# Substitutions in a nanobody against a molybdopterin synthase subunit

A phenylalanine follows two prolines in the C-terminal tail of the target, the molybdopterin synthase sulfur carrier subunit from Bacteroidota. Its ring, with nearby loops and strands, faces the binder, a 123-residue nanobody.

Target sequence: MKILVFGQLTDIFGDSFVRMRDIPDTDTMVKRLEENYPALKKMKYLIAIDKEIVRENTLLSESCEISLLPPFSGG

Starting binder: DVQLVESGGGLVQPGGSLRLSCAASGFTIINYPMGWFRQAPGKEREFIGAIMPGVGDTFYAVSVKGRFTISRDNSKNTLYLQMNSLRPEDTAVYYCAAFVEDPYRPGVYETYWGQGTLVTVSS

Predicted complex (target, then binder):
Amino acid sequence: MKILVFGQLTDIFGDSFVRMRDIPDTDTMVKRLEENYPALKKMKYLIAIDKEIVRENTLLSESCEISLLPPFSGG
Amino acid sequence: DVQLVESGGGLVQPGGSLRLSCAASGFTIINYPMGWFRQAPGKEREFIGAIMPGVGDTFYAVSVKGRFTISRDNSKNTLYLQMNSLRPEDTAVYYCAAFVEDPYRPGVYETYWGQGTLVTVSS
Repeated sequence: MKILVFGQLTDIFGDSFVRMRDIPDTDTMVKRLEENYPALKKMKYLIAIDKEIVRENTLLSESCEISLLPPFSGG
Repeated sequence: DVQLVESGGGLVQPGGSLRLSCAASGFTIINYPMGWFRQAPGKEREFIGAIMPGVGDTFYAVSVKGRFTISRDNSKNTLYLQMNSLRPEDTAVYYCAAFVEDPYRPGVYETYWGQGTLVTVSS
């Protein structure tokens, strides 16, 4: 799976994307991202699936376009 | 100084359309994430959508996807929200926001808000 990264989040990942495998849902994705990139725990960010912002745990498939967006609230 | 000024709000019938504008100054809009939010009376501020720097990828909340479109005019340094198929539940004060790097602290970003523009959808 390819996770697109936008804005200042690219500084955390060192690229405009990150690849992960065997990620069944967004909660698992977040857990593994924060384990691999601890600086992410100190940031707020948004998750989009197929250009739509999601706010609850969402199932992922290989056809999903996954994006992480910078926050618009302080911090 | 970073400043955002919304305009274009007003009264519109259900099913109607309205275009909001957000004139920006103190920064170049193509270089920073920008977005739209709304706040209905007695409710928390709700994310509507965002546009990313550069080529301008757009993202939307499920409540407005397919009805609202974000665009920008870089020559006027202005962000737009085209609202179609308006419903009474779209009634709110609409805010423009930008996530802009502090010129005195590299790597530090601040969110700047406009004053808001009222949209009322009523028959």

Numbering is sequential along each chain and follows no antibody scheme. At the start, binder P33, F37, A50, M52, F99 and T111 surround that phenylalanine, target F72. Binder F59 covers a neighbouring patch, and binder Y60 pairs its backbone with target K51 and I53. All structures and binding changes here are computed predictions, not measurements.

## Design 1: M34V

Is the M34V variant predicted to be a poorer binder than the starting design?

Prediction: No, an equivalent one. Methionine and valine at this CDR1 position both only graze target F72, which may explain the indifference. Binder Y109 loses contact with target Q8 at no evident cost. The starting design remains the running best.

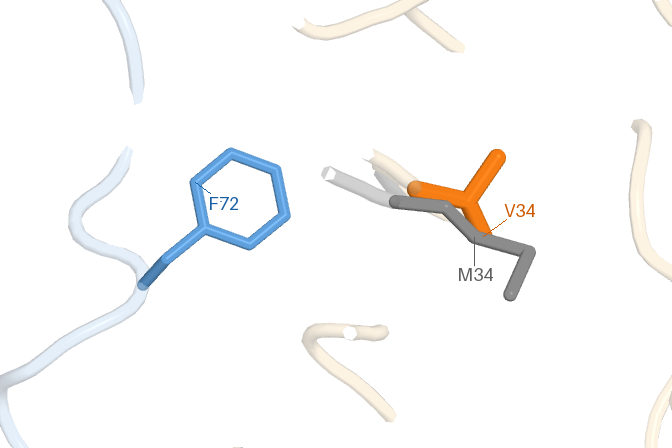
M34V beside target F72, with the old side chain gray, the new one orange and the target blue. Dashes in these pictures mark polar contacts in a single prediction; the description keeps to bonds found in a majority of the models.

## Design 2: A97G

With A97G, does the modelled binder become less sticky toward the target?

Prediction: No, it is about equally sticky. Alanine in CDR3 just brushes target F72, and glycine makes no lasting contact, so the methyl group seems to contribute little. A97 stays.

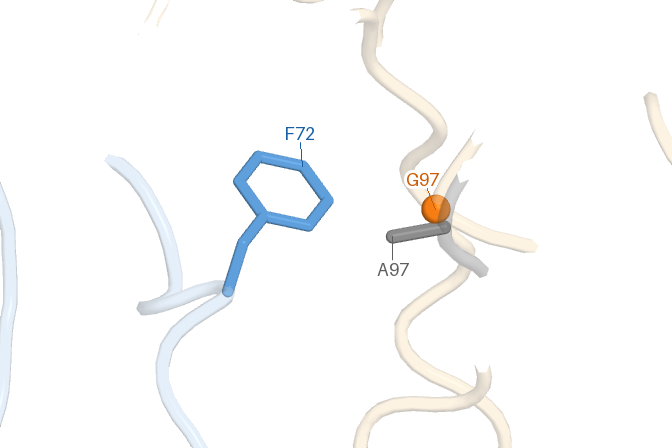
A97G near target F72.

## Design 3: F59Y

True or false: F59Y would boost the binder's predicted affinity.

Prediction: False; it goes down. F59 in CDR2 rests against target F6, A48, K51, S67 and L69. With tyrosine, the binder cannot be placed reliably. The added hydroxyl may lack room or a hydrogen-bond partner in this largely nonpolar patch. F59 stays.

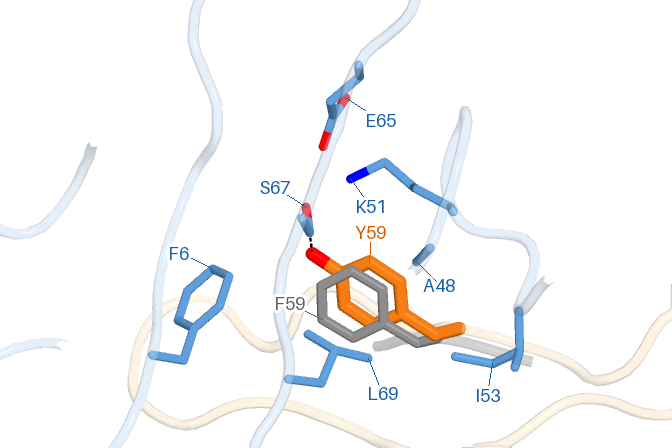
F59Y among target F6, A48, K51, S67 and L69.

## Design 4: F99D

Does F99D make this a better binder in the model?

Prediction: Yes, a far better one. Phenylalanine in CDR3 lies against target Q8, P70, P71 and F72. Aspartate gives up the prolines, keeps F72 and hydrogen-bonds to Q8. A polar partner probably suits the glutamine's amide better than a bulky ring does. This becomes the running best.

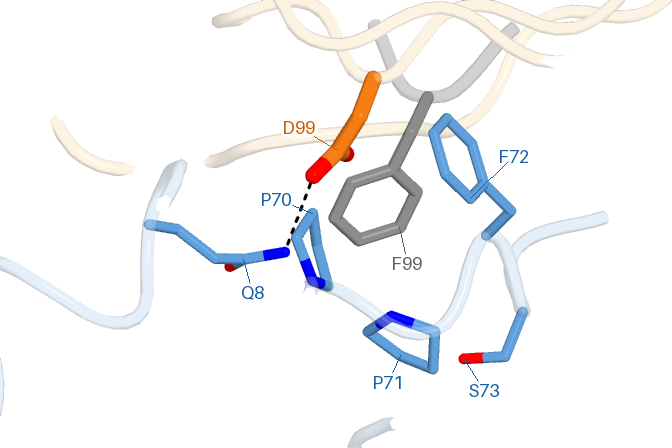
F99D with target Q8, P70, P71 and F72.

## Design 5: P33L, T58Q, D99E and Y109G

Is the variant with P33L, T58Q, D99E and Y109G expected to bind more poorly than the running best?

Prediction: Yes, far more poorly. Beforehand, binder P33 touches target P70 and F72, binder T58 grazes target K51, and binder D99 and Y109 both meet target Q8. The variant has no dependable bound arrangement, and the blame cannot be divided among the substitutions. None is kept.

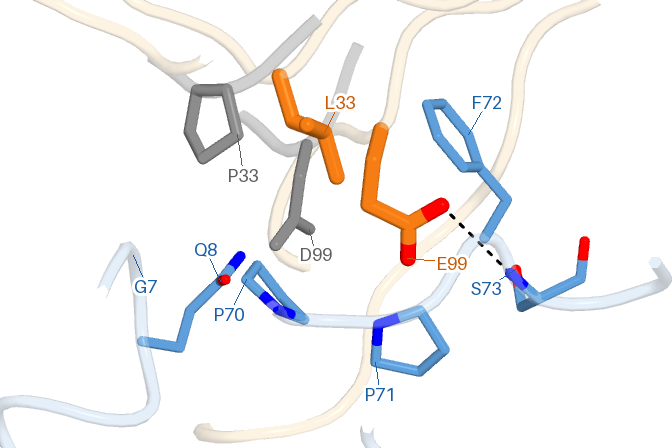
D99E and P33L with target Q8, P70 and F72.

## Design 6: D57M

With D57M, is the binder predicted to become less sticky?

Prediction: No, it becomes stickier. This CDR2 position trades a salt bridge with target K51 for packing against target L4 and F6, while binder P33 gains contact with target G7. Covering nonpolar surface with flexible methionine plausibly outweighs a charge pair that competes with water. D57M joins F99D in the running best.

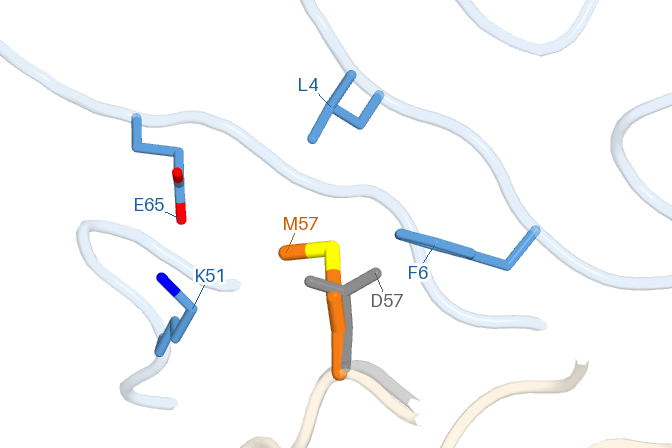
D57M with target L4, F6 and K51.

## Design 7: D99R

True or false: D99R would raise the computed affinity.

Prediction: False; it stays about level. Arginine, like aspartate, hydrogen-bonds to target Q8 and touches F72, suggesting that hydrogen bonding matters more here than the sign of the charge. Binder T111 gains a bond to the backbone of target F72, while binder W113 loses contact with that residue. The running best is unchanged.

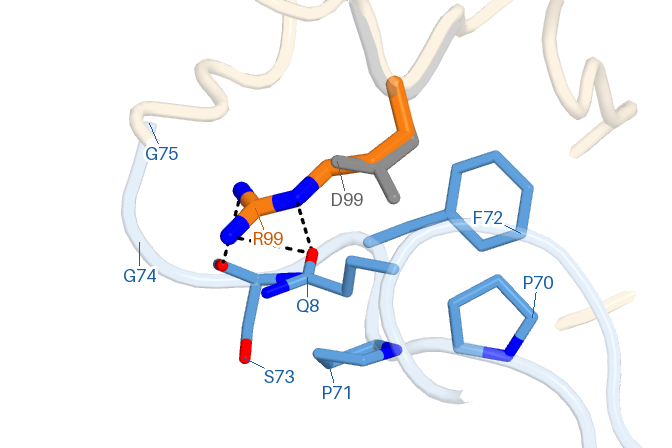
D99R with target Q8, P71 and F72.

## Design 8: M57W

Does M57W improve predicted binding?

Prediction: No, it makes it far worse. Tryptophan keeps target L4 and F6 and adds K51 and E65. Binder W113 leaves target F72, but that happens harmlessly with D99R too. The contacts do not explain the drop, though the large, rigid ring may fit awkwardly. M57 stays.

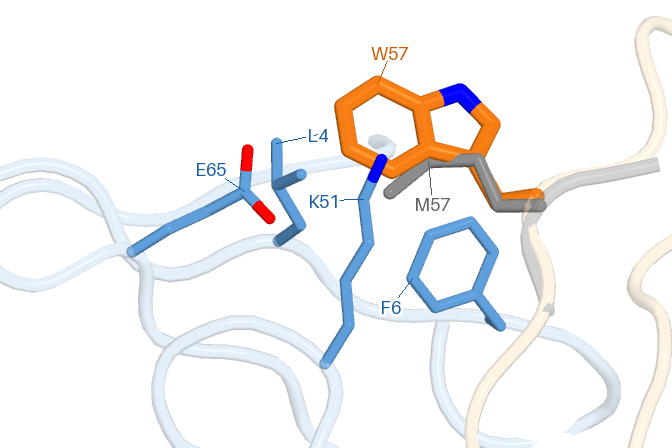
M57W with target L4, F6, K51 and E65.

## Design 9: T111Q

Is the T111Q variant modelled as a poorer binder than the running best?

Prediction: Yes, a much poorer one. Threonine in CDR3 touches target F72 and S73 and hydrogen-bonds to the S73 backbone. Glutamine still touches F72 but loses S73, bonding instead to the backbone of target P71 and F72. Its extra length may hold the tail less favorably. T111 stays.

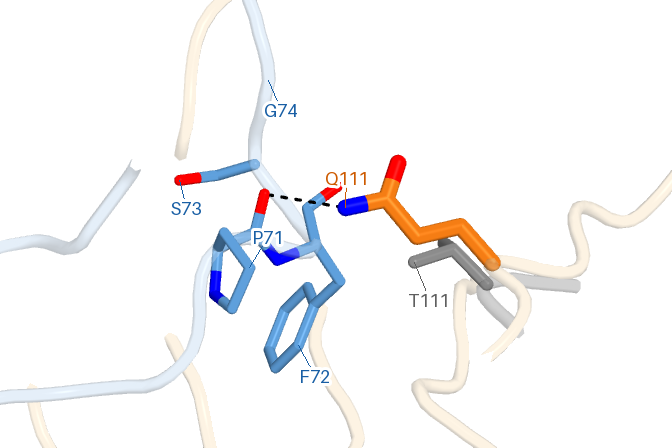
T111Q along target P71, F72 and S73.

## Design 10: P33L

With P33L alone, does the binder's expected stickiness fall?

Prediction: Yes, steeply. Proline in CDR1 fits against target G7, P70 and F72, whereas leucine reaches only F72. Binder A97 gains contact with target F72, but binder D99 loses its bond to target Q8, and binder F47 and W113 lose target L46 and F72, respectively. Leucine seems to unsettle the wider interface, so P33 stays.

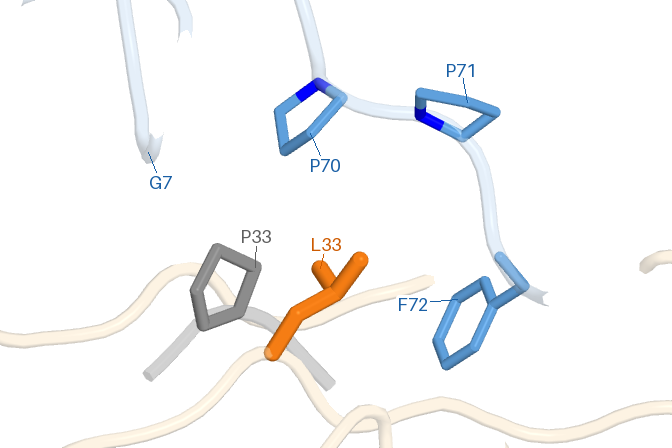
P33L with target G7, P70 and F72.

## Design 11: F59I

True or false: F59I would increase the modelled affinity.

Prediction: False; it drops sharply. Phenylalanine spans the target patch from F6 to L69, while the isoleucine variant finds no convincing placement. Both are hydrophobic, so the ring's flat shape and reach probably matter. F59 stays.

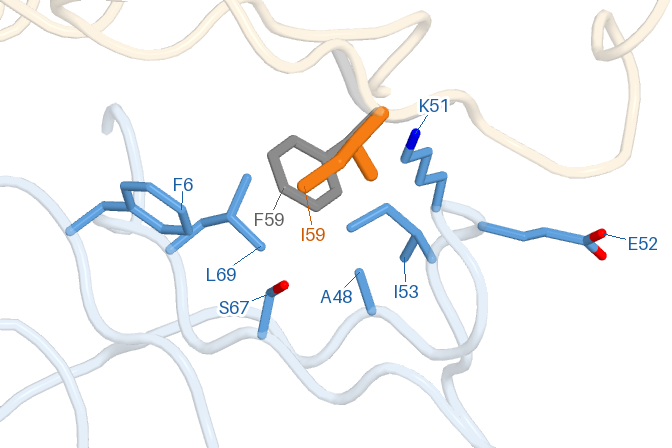
F59I among target F6, A48, K51, S67 and L69.

## Design 12: G35Y

Is G35Y predicted to make a better binder?

Prediction: No, a far worse one. Glycine in CDR1 lies at the very edge of contact with target F72, and with tyrosine the complex is uncertain. A large side chain may fill space that the target's ring needs. G35 stays.

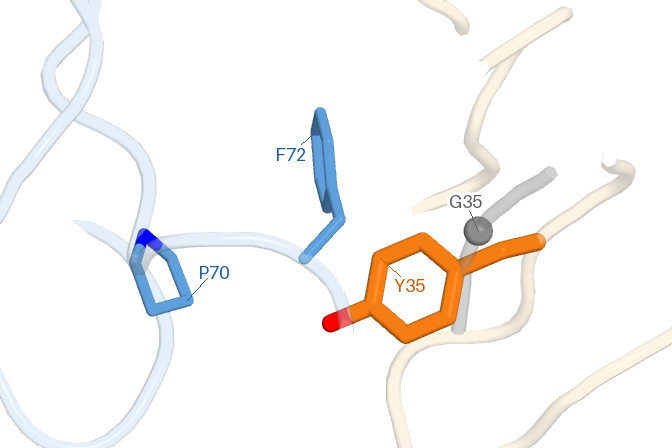
G35Y near target P70 and F72.

## Design 13: M52I

Is the M52I variant expected to be a poorer binder than the running best?

Prediction: Yes, by a wide margin. In the running best, this CDR2 methionine lies against target F6 and L69. Isoleucine yields no trustworthy complex, perhaps because a side chain branched near the backbone cannot follow the same path. M52 stays.

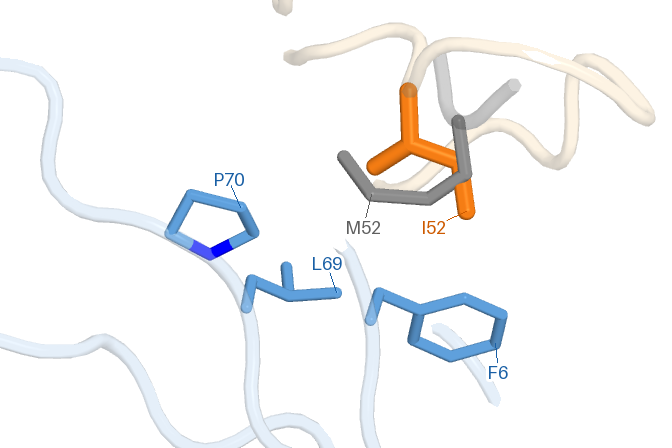
M52I with target F6, L69 and P70.

## Design 14: Y109H

With Y109H, does the modelled binder lose stickiness?

Prediction: Yes, it is less sticky. Both rings at this CDR3 position touch target Q8, and binder W113 again loses target F72, so the contacts offer no clear cause. The smaller, more polar histidine may cover Q8 less well. Y109 stays.

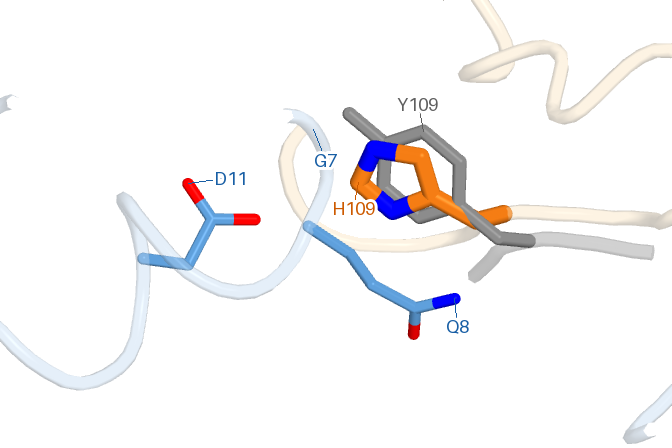
Y109H with target G7, Q8 and D11.

## Design 15: D99R, V100I, E101R and E110R

True or false: D99R, V100I, E101R and E110R together would boost predicted affinity.

Prediction: True, it goes up. In CDR3, R99 keeps target Q8 and F72 and adds a hydrogen bond to the backbone of target P71. Binder R101 forms a salt bridge with target D11, where glutamate has no stable contact. Binder positions 100 and 110 make no lasting contact before or after. Binder Y109 gains a hydrogen bond to target D11, and binder T111 one to the backbone of target F72, while binder W113 loses F72.

Replacing acidic residues near an aspartate plausibly helps, but D99R alone is neutral and the others are not isolated, so no single substitution earns the credit. All four enter the running best.

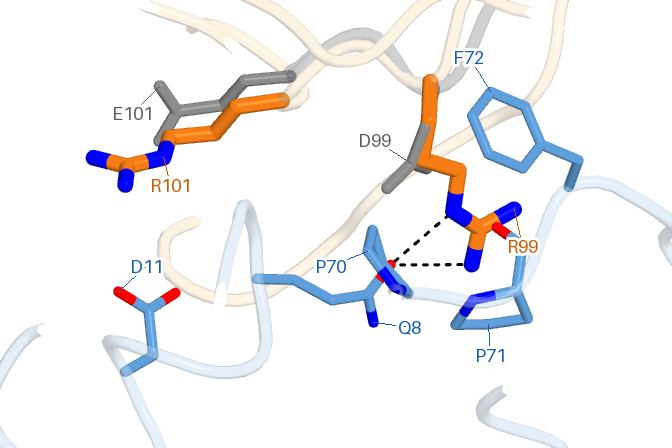
D99R and E101R with target Q8, D11, P71 and F72.

## Design 16: P33A, F59I, A97N and Y109H

Do P33A, F59I, A97N and Y109H make a better binder in the model?

Prediction: No, a far worse one. Beforehand, binder P33 and, marginally, A97 meet target F72, binder F59 covers its patch, and binder Y109 engages target Q8 and D11. The variant cannot be positioned with confidence. F59I and Y109H each hurt alone in earlier designs and probably contribute. None is kept.

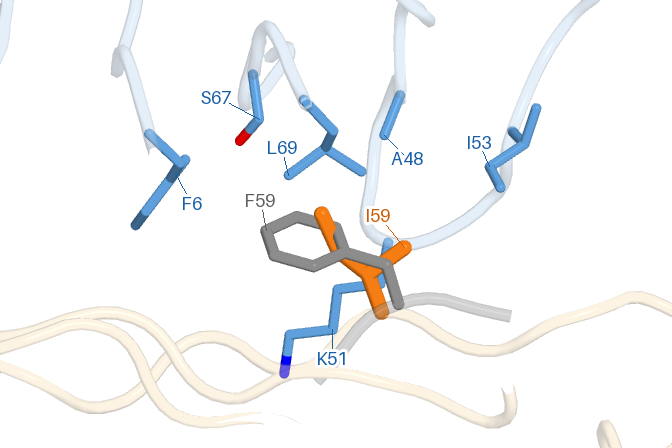
F59I, one of this design's substitutions, with target F6, A48, K51 and L69.

## Design 17: F59V

Is the F59V variant a poorer predicted binder than the running best?

Prediction: Yes, far poorer. Valine keeps target A48, K51 and L69 and adds I53, but loses F6 and S67. Binder M57 also loses target L4. Valine appears too short to span the patch, and F59 stays.

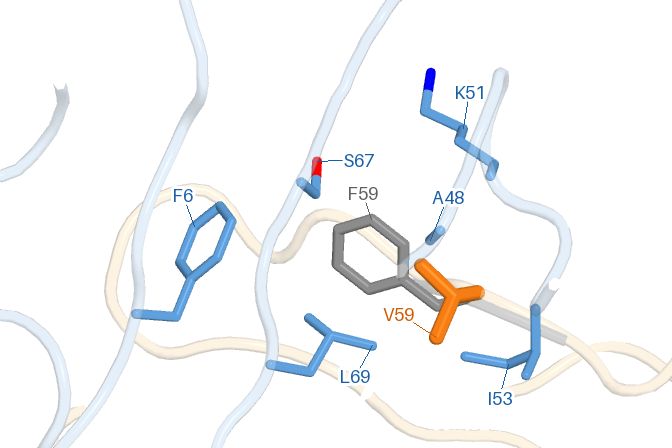
F59V among target F6, A48, K51, I53, S67 and L69.

## What this target wants from a binder

Design 15 is the overall best, with far better predicted binding than the start. It carries D57M, F99R (by way of aspartate), V100I, E101R and E110R.

Final binder: DVQLVESGGGLVQPGGSLRLSCAASGFTIINYPMGWFRQAPGKEREFIGAIMPGVGMTFYAVSVKGRFTISRDNSKNTLYLQMNSLRPEDTAVYYCAARIRDPYRPGVYRTYWGQGTLVTVSS

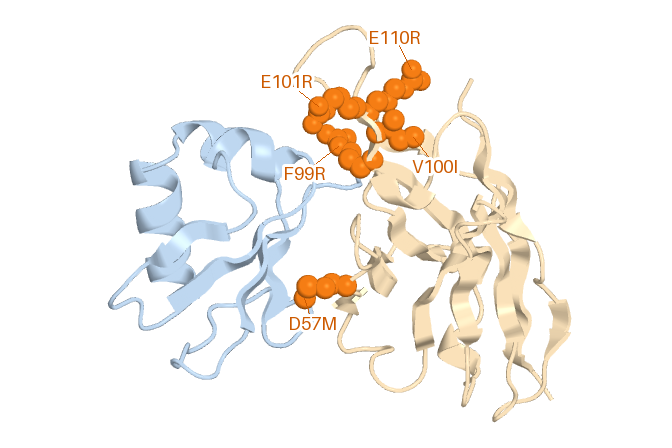
The final complex, with the target pale blue, the binder pale orange and side chains that differ from the start as orange spheres.

The predictions favor closely fitted nonpolar side chains around target L4, F6 and L69: phenylalanine at binder position 59 and flexible methionines at 52 and 57. Around target F72, they favor keeping the binder's compact P33, G35 and T111. The backbone pairing of binder Y60 and the salt bridge from binder K65 to target E52 persist, though neither is tested.

Near target Q8 and D11, they favor a hydrogen-bonding aspartate or arginine at binder position 99, tyrosine at 109 and, as part of a group of substitutions, arginine at 101. They argue against tyrosine or branched aliphatic residues at 59, isoleucine at 52, tryptophan at 57, histidine at 109, and added bulk at 33, 35 or 111.